Biochemist: The target is a DUF7674 family protein from Roseateles, possibly just one domain of it, and the binder is an antibody Fv.

Target: MTLIELYNSLRERYPGISQKADGLHTRLWGPPEPDFAYVWFESLAIAINLEMAAEVDPATYKSLLNYLDGALAGGSTELRDCLDAGFMENLFWQIASVKARPYWEITPKRLREFHVAFHGRSPLA

Starting design: VH: EVQLVESGGGVVQPGGSLRLSCAASGFIFRYKNMSWIRQAPGKGLEWVSGIIFIRDKIYYRDSVKGRFTISRDNSRKTLYLQMNSLRAEDTAVYYCARSASAYLYVAGFLYWGQGTTVTVSS VL: DIVMTQTPLSLPVTPGEPASISCRSNQDLSYGDDINFLEWYLQKPGQSPRLLIYKASDRLSGVPDRFSGSGAGTDFTLRISRVEAEDVGVYYCMQVRDGRATFGQGTKVDIK

In silico complex, binder last:
Amino acid sequence: MTLIELYNSLRERYPGISQKADGLHTRLWGPPEPDFAYVWFESLAIAINLEMAAEVDPATYKSLLNYLDGALAGGSTELRDCLDAGFMENLFWQIASVKARPYWEITPKRLREFHVAFHGRSPLA
Amino acid sequence: EVQLVESGGGVVQPGGSLRLSCAASGFIFRYKNMSWIRQAPGKGLEWVSGIIFIRDKIYYRDSVKGRFTISRDNSRKTLYLQMNSLRAEDTAVYYCARSASAYLYVAGFLYWGQGTTVTVSS
Amino acid sequence: DIVMTQTPLSLPVTPGEPASISCRSNQDLSYGDDINFLEWYLQKPGQSPRLLIYKASDRLSGVPDRFSGSGAGTDFTLRISRVEAEDVGVYYCMQVRDGRATFGQGTKVDIK
Repeated sequence: MTLIELYNSLRERYPGISQKADGLHTRLWGPPEPDFAYVWFESLAIAINLEMAAEVDPATYKSLLNYLDGALAGGSTELRDCLDAGFMENLFWQIASVKARPYWEITPKRLREFHVAFHGRSPLA
Repeated sequence: EVQLVESGGGVVQPGGSLRLSCAASGFIFRYKNMSWIRQAPGKGLEWVSGIIFIRDKIYYRDSVKGRFTISRDNSRKTLYLQMNSLRAEDTAVYYCARSASAYLYVAGFLYWGQGTTVTVSS
Repeated sequence: DIVMTQTPLSLPVTPGEPASISCRSNQDLSYGDDINFLEWYLQKPGQSPRLLIYKASDRLSGVPDRFSGSGAGTDFTLRISRVEAEDVGVYYCMQVRDGRATFGQGTKVDIK
């Protein structure tokens, strides 16, 4: 699976959060387009962070996180780098530990490993 | 852990050239925006040049445009600043800095190196 | 070109007292209704600069809550509610509106 295929698939499967990510993306980059998929995944992480801050039930995003984890299997290097540095580096950024905990607990292990490898700690520390 | 290590500073006469390097580790280099920022002795911070990873858009401070060239080598994870036609006013410590993620533009320079010193004197 | 002007340039302080630093832009730094492209940095003696405040008022995690940013458009303020000895250094505002950055001149905060 390529990064662009994942980008298109997420927008179809998860239109609600994708529209929120589109709003954030558009402020910096104009309307979303496939050539800018990498920065869109940064906006997706921030959109979910805003949901965490608003204490939206993490169950809303469990299937999305599992879908991203599944996409790593057989995914391109670009897809893996994007989920590492685009998405997981930014997920939980500036989120208080108490609000991050319910989301961290449902985050798949491979995605957690990207976050810890970059930040040196979980968001709960 | 993000690490940025500048090198290539030194003493050079006016009109001379130097090439600065910034070796990066602890992150996926290709997808990050990076800049050079300098500080003359006893003076404030001054942004010099930046590169935005999307289509490698490049920006310069007006006073260095045409004399300095920013570039990067993704395979070596290294940012460069080629400085030509150096002037006394270019004397400074030169920092390499990585921005936060693209949307996190408001957390501009989150990671900094320790700097490399350039001295331009006759 | 965006010009950033800080006031004062030197700020001697007594520990435990408040301090304020003003930053003015010659151009509007707002984007949409609620974002201001302004950041505050601290450079302690002998160290590289470090980010304190982004979006004019949002404190980076790990920055003490005695630091706060305020303002919008062209006029911004960094406030330290109770200065501590470790707060000594040079404070810079910086704009980031167009992918090109501009720092203010710096405000040196030092103990009386």

Where does the antibody sit?

Structural biologist: On a mostly helical surface mixing aromatic residues, such as Tyr38, Trp93 and Phe118, with charged ones, such as Arg27, Asp81 and Glu89. All structures and outcomes here are computed predictions, not measurements. Antibody residues are marked HC or LC, for heavy or light chain, and numbered sequentially along each; unmarked residues are the target's.

Biochemist: Suppose we change HC valine 106 to arginine and LC glycine 32 to aspartate, where neither original steadily touches the target. Is that a predicted upgrade?

Structural biologist: More of a wash, so the starting design remains the parent, the best so far. Neither new side chain finds a steady partner, though HC Ile52 now meets Trp29.

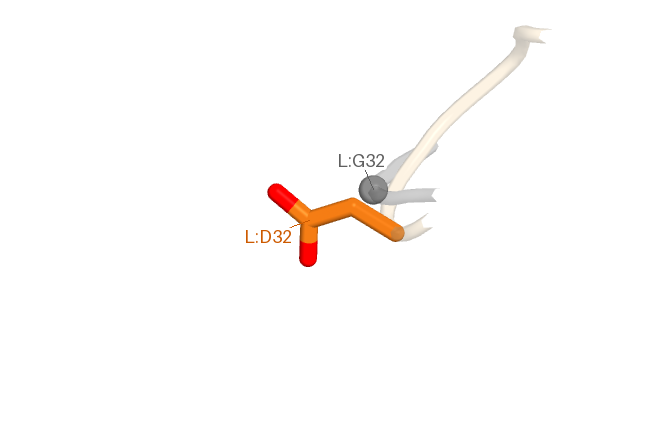
LC glycine 32 to aspartate, with no target residue near enough to draw; close-ups show old side chains gray, new ones orange and target residues blue. Dashes in these pictures mark polar contacts in a single prediction; the text counts only contacts that most of the models share.

Biochemist: HC Tyr31, in the first heavy-chain loop, rests against Tyr38 and Asp81. Does changing HC tyrosine 31 to arginine raise predicted affinity?

Structural biologist: No, it lowers it. The arginine forms a salt bridge with Asp81 and touches Ala85, but the antibody shifts, gaining contacts around Trp29 and Tyr38 while HC Val2 and HC Phe27 leave Phe118. The tyrosine ring may help seat the binder.

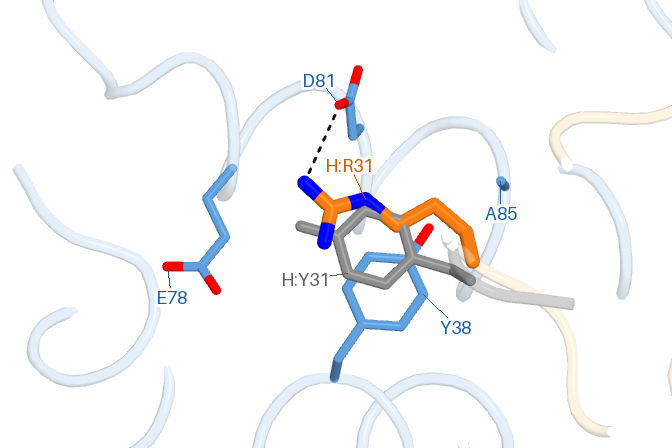
HC tyrosine 31 to arginine, with target Tyr38, Glu78, Asp81 and Ala85.

Biochemist: Take HC isoleucine 52 to glutamine, LC tyrosine 31 to phenylalanine and LC glycine 32 to aspartate. Only the tyrosine has steady contact, lying against Arg27 and hydrogen-bonding to its backbone. Gain, loss or neutral?

Structural biologist: A predicted gain, and the new parent. In the first light-chain loop, LC Phe31 covers Arg27 and Leu28, while LC Asp32 forms a salt bridge with Arg27. HC Gln52 has no steady partner, and HC Lys32 gains a hydrogen bond to Tyr38. A ring beside an acid plausibly suits arginine's long stem and charged tip, but no change is isolated, and the earlier variant with this aspartate shows no benefit.

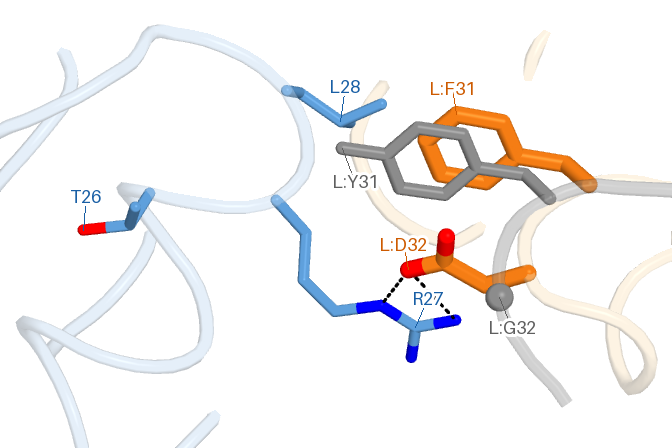
LC tyrosine 31 to phenylalanine and LC glycine 32 to aspartate, with target Thr26, Arg27 and Leu28.

Biochemist: HC Tyr103, in the third heavy-chain loop, now grazes Leu28 and Trp29. With HC tyrosine 103 to glutamate, is the variant expected to bind less well?

Structural biologist: No, about as well, and the parent stays. The glutamate touches Ile46, while HC Lys32 loses its bond to Tyr38. The ring seems dispensable here.

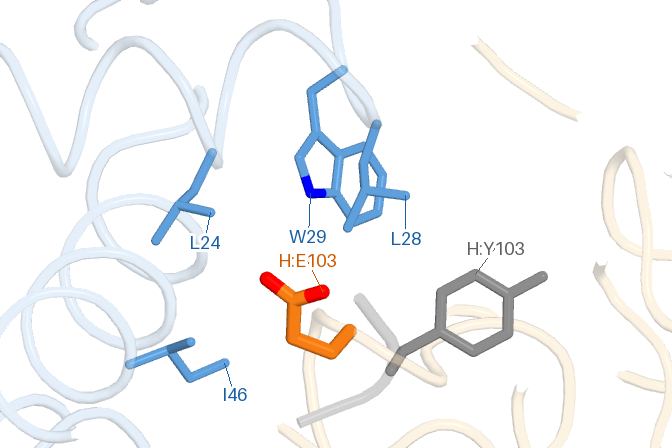
HC tyrosine 103 to glutamate, with target Leu24, Leu28, Trp29 and Ile46.

Biochemist: Combine HC tyrosine 103 to glutamate with HC asparagine 33 to aspartate and HC valine 106 to arginine. In this parent the asparagine lacks steady contact and the valine touches Trp93. Does that sacrifice modelled binding strength?

Structural biologist: No, it improves, and this becomes the parent. HC Arg106 lies against Trp29 and forms a salt bridge with Glu42. HC Glu103 only brushes the target, and HC Asp33 makes no steady contact. Both the arginine and the glutamate appear in earlier neutral variants, so the benefit probably depends on context; perhaps the acids help position the arginine.

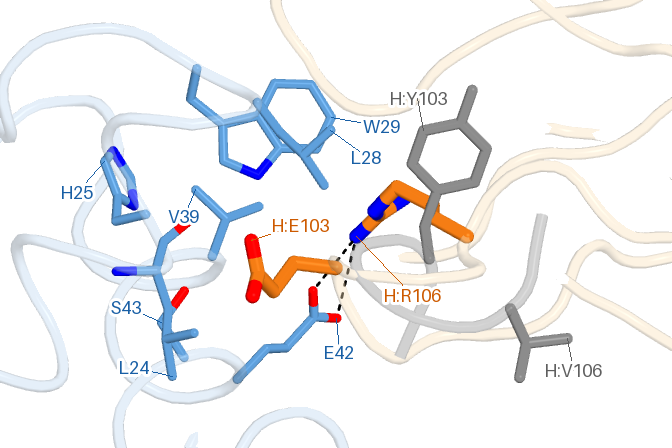
HC tyrosine 103 to glutamate and HC valine 106 to arginine, with target residues including Leu28, Trp29 and Glu42.

Biochemist: HC Ala102 touches Ile46 and hydrogen-bonds through its backbone to Asn90, HC Tyr105 skims Ile46 and Trp93, and HC Tyr111 meets Phe118. Would HC alanine 102 to leucine, HC tyrosine 105 to isoleucine and HC tyrosine 111 to phenylalanine be an upgrade?

Structural biologist: No, a predicted downgrade. The leucine and isoleucine reach Trp93 and the phenylalanine keeps Phe118, but HC Leu102 touches Asn90 without the backbone bond. Extra bulk may keep the loop from settling closely.

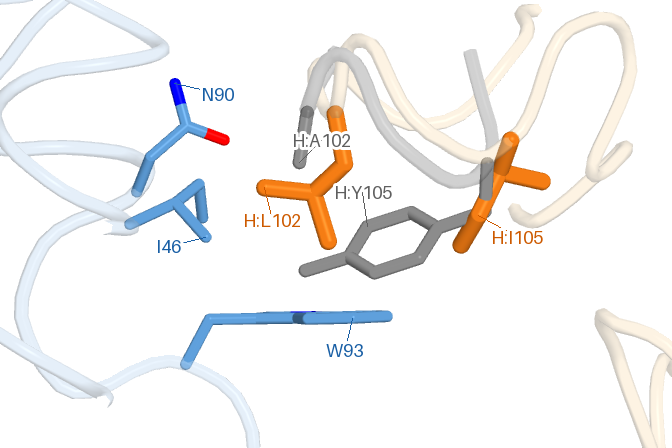
HC alanine 102 to leucine and HC tyrosine 105 to isoleucine, with target Ile46, Asn90 and Trp93.

Biochemist: Consider HC phenylalanine 27 to serine, HC tyrosine 105 to phenylalanine and LC aspartate 34 to leucine. The originals respectively lean on Phe118, skim Ile46 and Trp93, and pair with Arg27. Does predicted affinity rise?

Structural biologist: No, it falls sharply. HC Phe105 picks up Leu28, but the serine scarcely reaches Phe118, the leucine cannot replace the salt bridge, and HC Ala102 loses its bond to Asn90. Any of these losses could contribute.

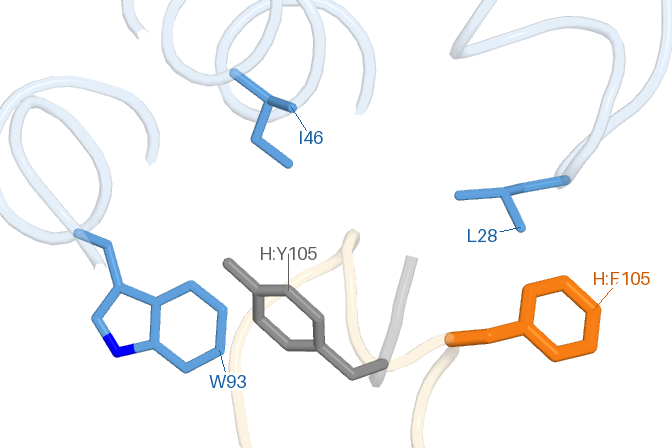
HC tyrosine 105 to phenylalanine, with target Leu28, Ile46 and Trp93.

Biochemist: HC Ser101 hydrogen-bonds to Glu89. How would you label HC serine 101 to proline: gain, loss or neutral?

Structural biologist: A computed gain, carried into the parent. Proline gives up that bond but nestles against Glu89, Asn90 and Trp93. HC Leu110 also reaches Trp93, as LC Tyr54 leaves it. The ring probably fills space and, by restricting the backbone, steadies the loop.

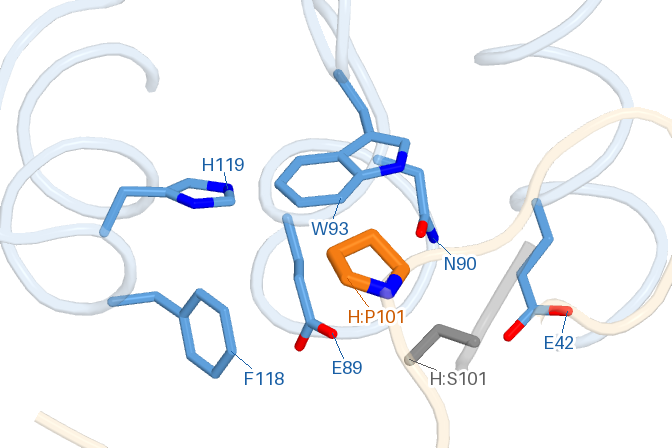
HC serine 101 to proline, with target residues including Glu89, Asn90 and Trp93.

Biochemist: HC Arg98 pairs with Glu89 and lies against Phe118, while LC Asp34 pairs with Arg27. With HC arginine 98 to lysine and LC aspartate 34 to serine, is binding expected to be weaker?

Structural biologist: Yes, much weaker. Lysine keeps the salt bridge but not Phe118, serine merely grazes Arg27, and HC Arg106 leaves Trp29. Arginine's flat tip may matter beyond its charge, though losing the light-chain salt bridge could also explain the drop.

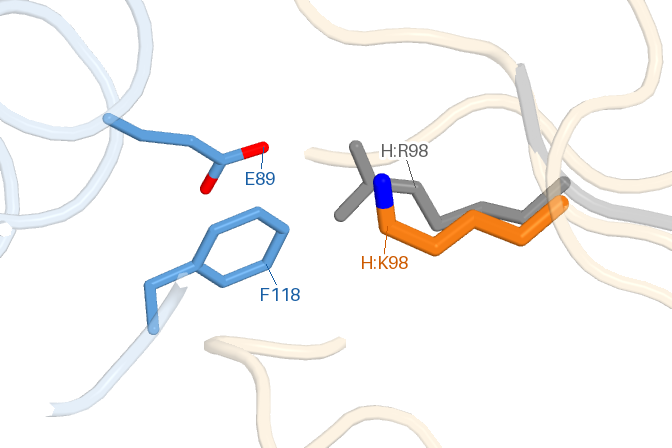
HC arginine 98 to lysine, with target Glu89 and Phe118.

Biochemist: HC Phe53 sits against Tyr38 and Val39, HC Arg55 against Phe36, and HC Pro101 against Glu89, Asn90 and Trp93. Do HC phenylalanine 53 to lysine, HC arginine 55 to isoleucine and HC proline 101 to arginine sacrifice predicted strength?

Structural biologist: Yes, a great deal. HC Lys53 and HC Ile55 hardly reach the target. HC Arg101 turns to Trp29 and pairs with Glu42, while HC Ala102 loses its bond to Asn90. A new salt bridge apparently cannot repay so much lost fit.

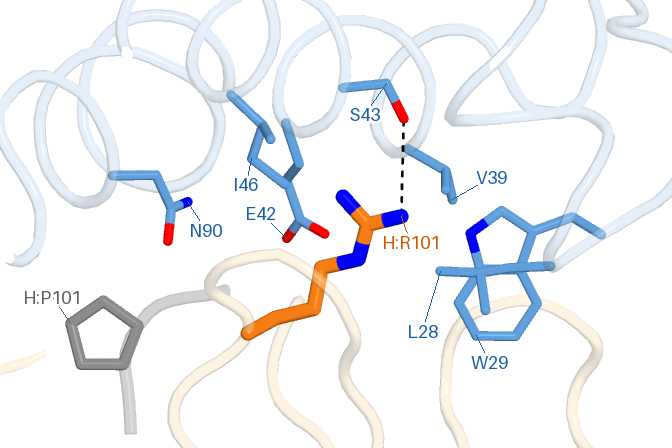
HC proline 101 to arginine, with target residues including Trp29, Glu42 and Asn90.

Biochemist: Suppose we change HC tyrosine 105 to phenylalanine, HC tyrosine 111 to asparagine and LC leucine 60 to arginine. The first now brushes Leu28; the others rest on Phe118 and Trp93, respectively. An upgrade?

Structural biologist: No, a large predicted downgrade. HC Phe105 settles against Leu28, but HC Asn111 and LC Arg60 lack steady contact, and HC Pro101 leaves Glu89 and Asn90. New hydrogen bonds elsewhere, to Trp93 and Gln94, seemingly cannot offset the lost nonpolar contact.

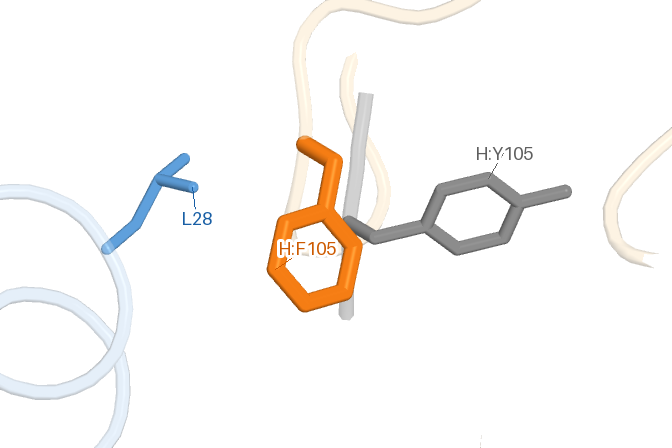
HC tyrosine 105 to phenylalanine, with target Leu28.

Biochemist: HC Arg30 has no steady partner, and HC Leu110 touches Trp93. Do HC arginine 30 to asparagine and HC leucine 110 to tryptophan improve computed affinity?

Structural biologist: No, it drops steeply. HC Asn30 stays unengaged, HC Trp110 still meets Trp93, and HC Pro101 loses Asn90. Crowding is possible, but the contacts hardly explain so large a fall.

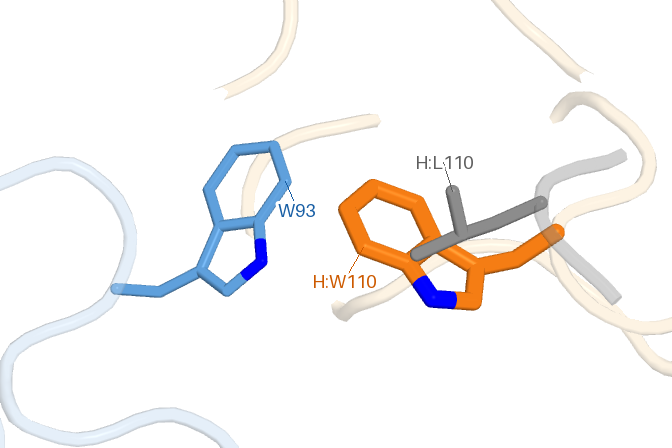
HC leucine 110 to tryptophan, with target Trp93.

Biochemist: LC Phe31 covers Arg27 and Leu28, LC Leu60 meets Trp93, and the LC Ser61 backbone hydrogen-bonds to Gln94. Gain, loss or neutral for LC phenylalanine 31 to leucine, LC leucine 60 to lysine and LC serine 61 to glycine?

Structural biologist: A predicted loss. Glycine keeps the backbone bond, but the new leucine and lysine only skim the target, and HC Phe53 leaves Val39. Looser nonpolar packing is the likely cost.

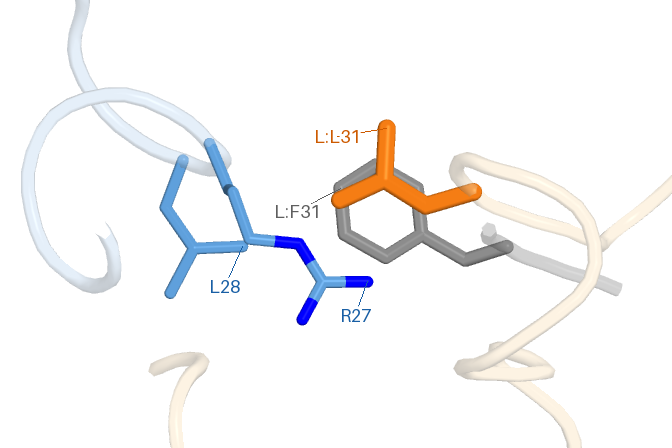
LC phenylalanine 31 to leucine, with target Arg27 and Leu28.

Biochemist: HC Gly26 grazes Phe118, and LC Ser30 has no steady contact. With HC glycine 26 to leucine and LC serine 30 to leucine, is the variant predicted to bind less well?

Structural biologist: No, better, and both changes are kept. HC Leu26 still only grazes Phe118, LC Leu30 finds no steady partner, and some packing at Trp29 and Arg27 is lost. The contacts do not explain this gain.

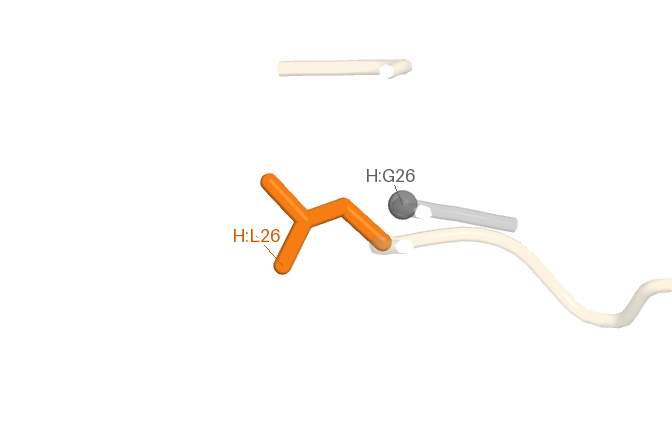
HC glycine 26 to leucine, with no target residue near enough to draw.

Biochemist: Which design comes out best overall?

Structural biologist: That one, predicted to be far better than the start, with a confidently modelled interface. It carries HC Leu26, HC Asp33, HC Gln52, HC Pro101, HC Glu103, HC Arg106, LC Leu30, LC Phe31 and LC Asp32.

Final design: VH: EVQLVESGGGVVQPGGSLRLSCAASLFIFRYKDMSWIRQAPGKGLEWVSGIQFIRDKIYYRDSVKGRFTISRDNSRKTLYLQMNSLRAEDTAVYYCARSAPAELYRAGFLYWGQGTTVTVSS VL: DIVMTQTPLSLPVTPGEPASISCRSNQDLLFDDDINFLEWYLQKPGQSPRLLIYKASDRLSGVPDRFSGSGAGTDFTLRISRVEAEDVGVYYCMQVRDGRATFGQGTKVDIK

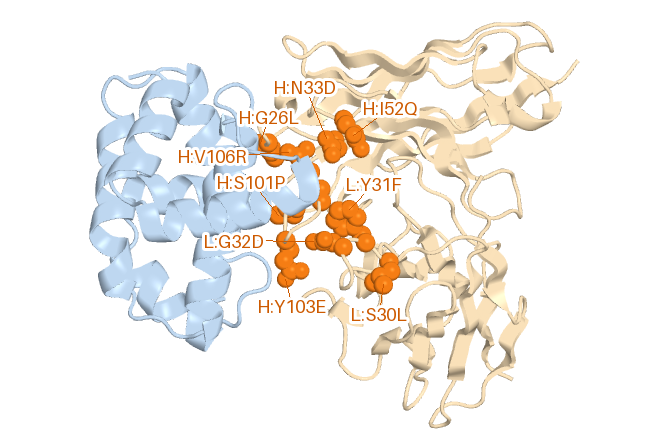
The final complex, target pale blue and binder pale orange, with side chains that differ from the start as orange spheres.

Biochemist: So what does this target want from a binder?

Structural biologist: The predictions favor rings and nonpolar side chains against its aromatic patches: HC Phe27 and HC Tyr111 at Phe118, HC Tyr31 and HC Phe53 at Tyr38, and HC Pro101, HC Leu110 and LC Leu60 at Trp93. They also favor matched charges: HC Lys32 and HC Arg98 at Glu89, HC Arg106 at Glu42, and LC Asp32 and LC Asp34, beside the ring of LC Phe31, at Arg27.

Single changes support HC Pro101 and HC Tyr31; the rest is inferred from contacts and grouped changes. The predictions argue against enlarging HC Ala102 or HC Leu110, removing the charge of LC Asp34, or trading packed rings and leucines for polar side chains, even when that offers a new salt bridge.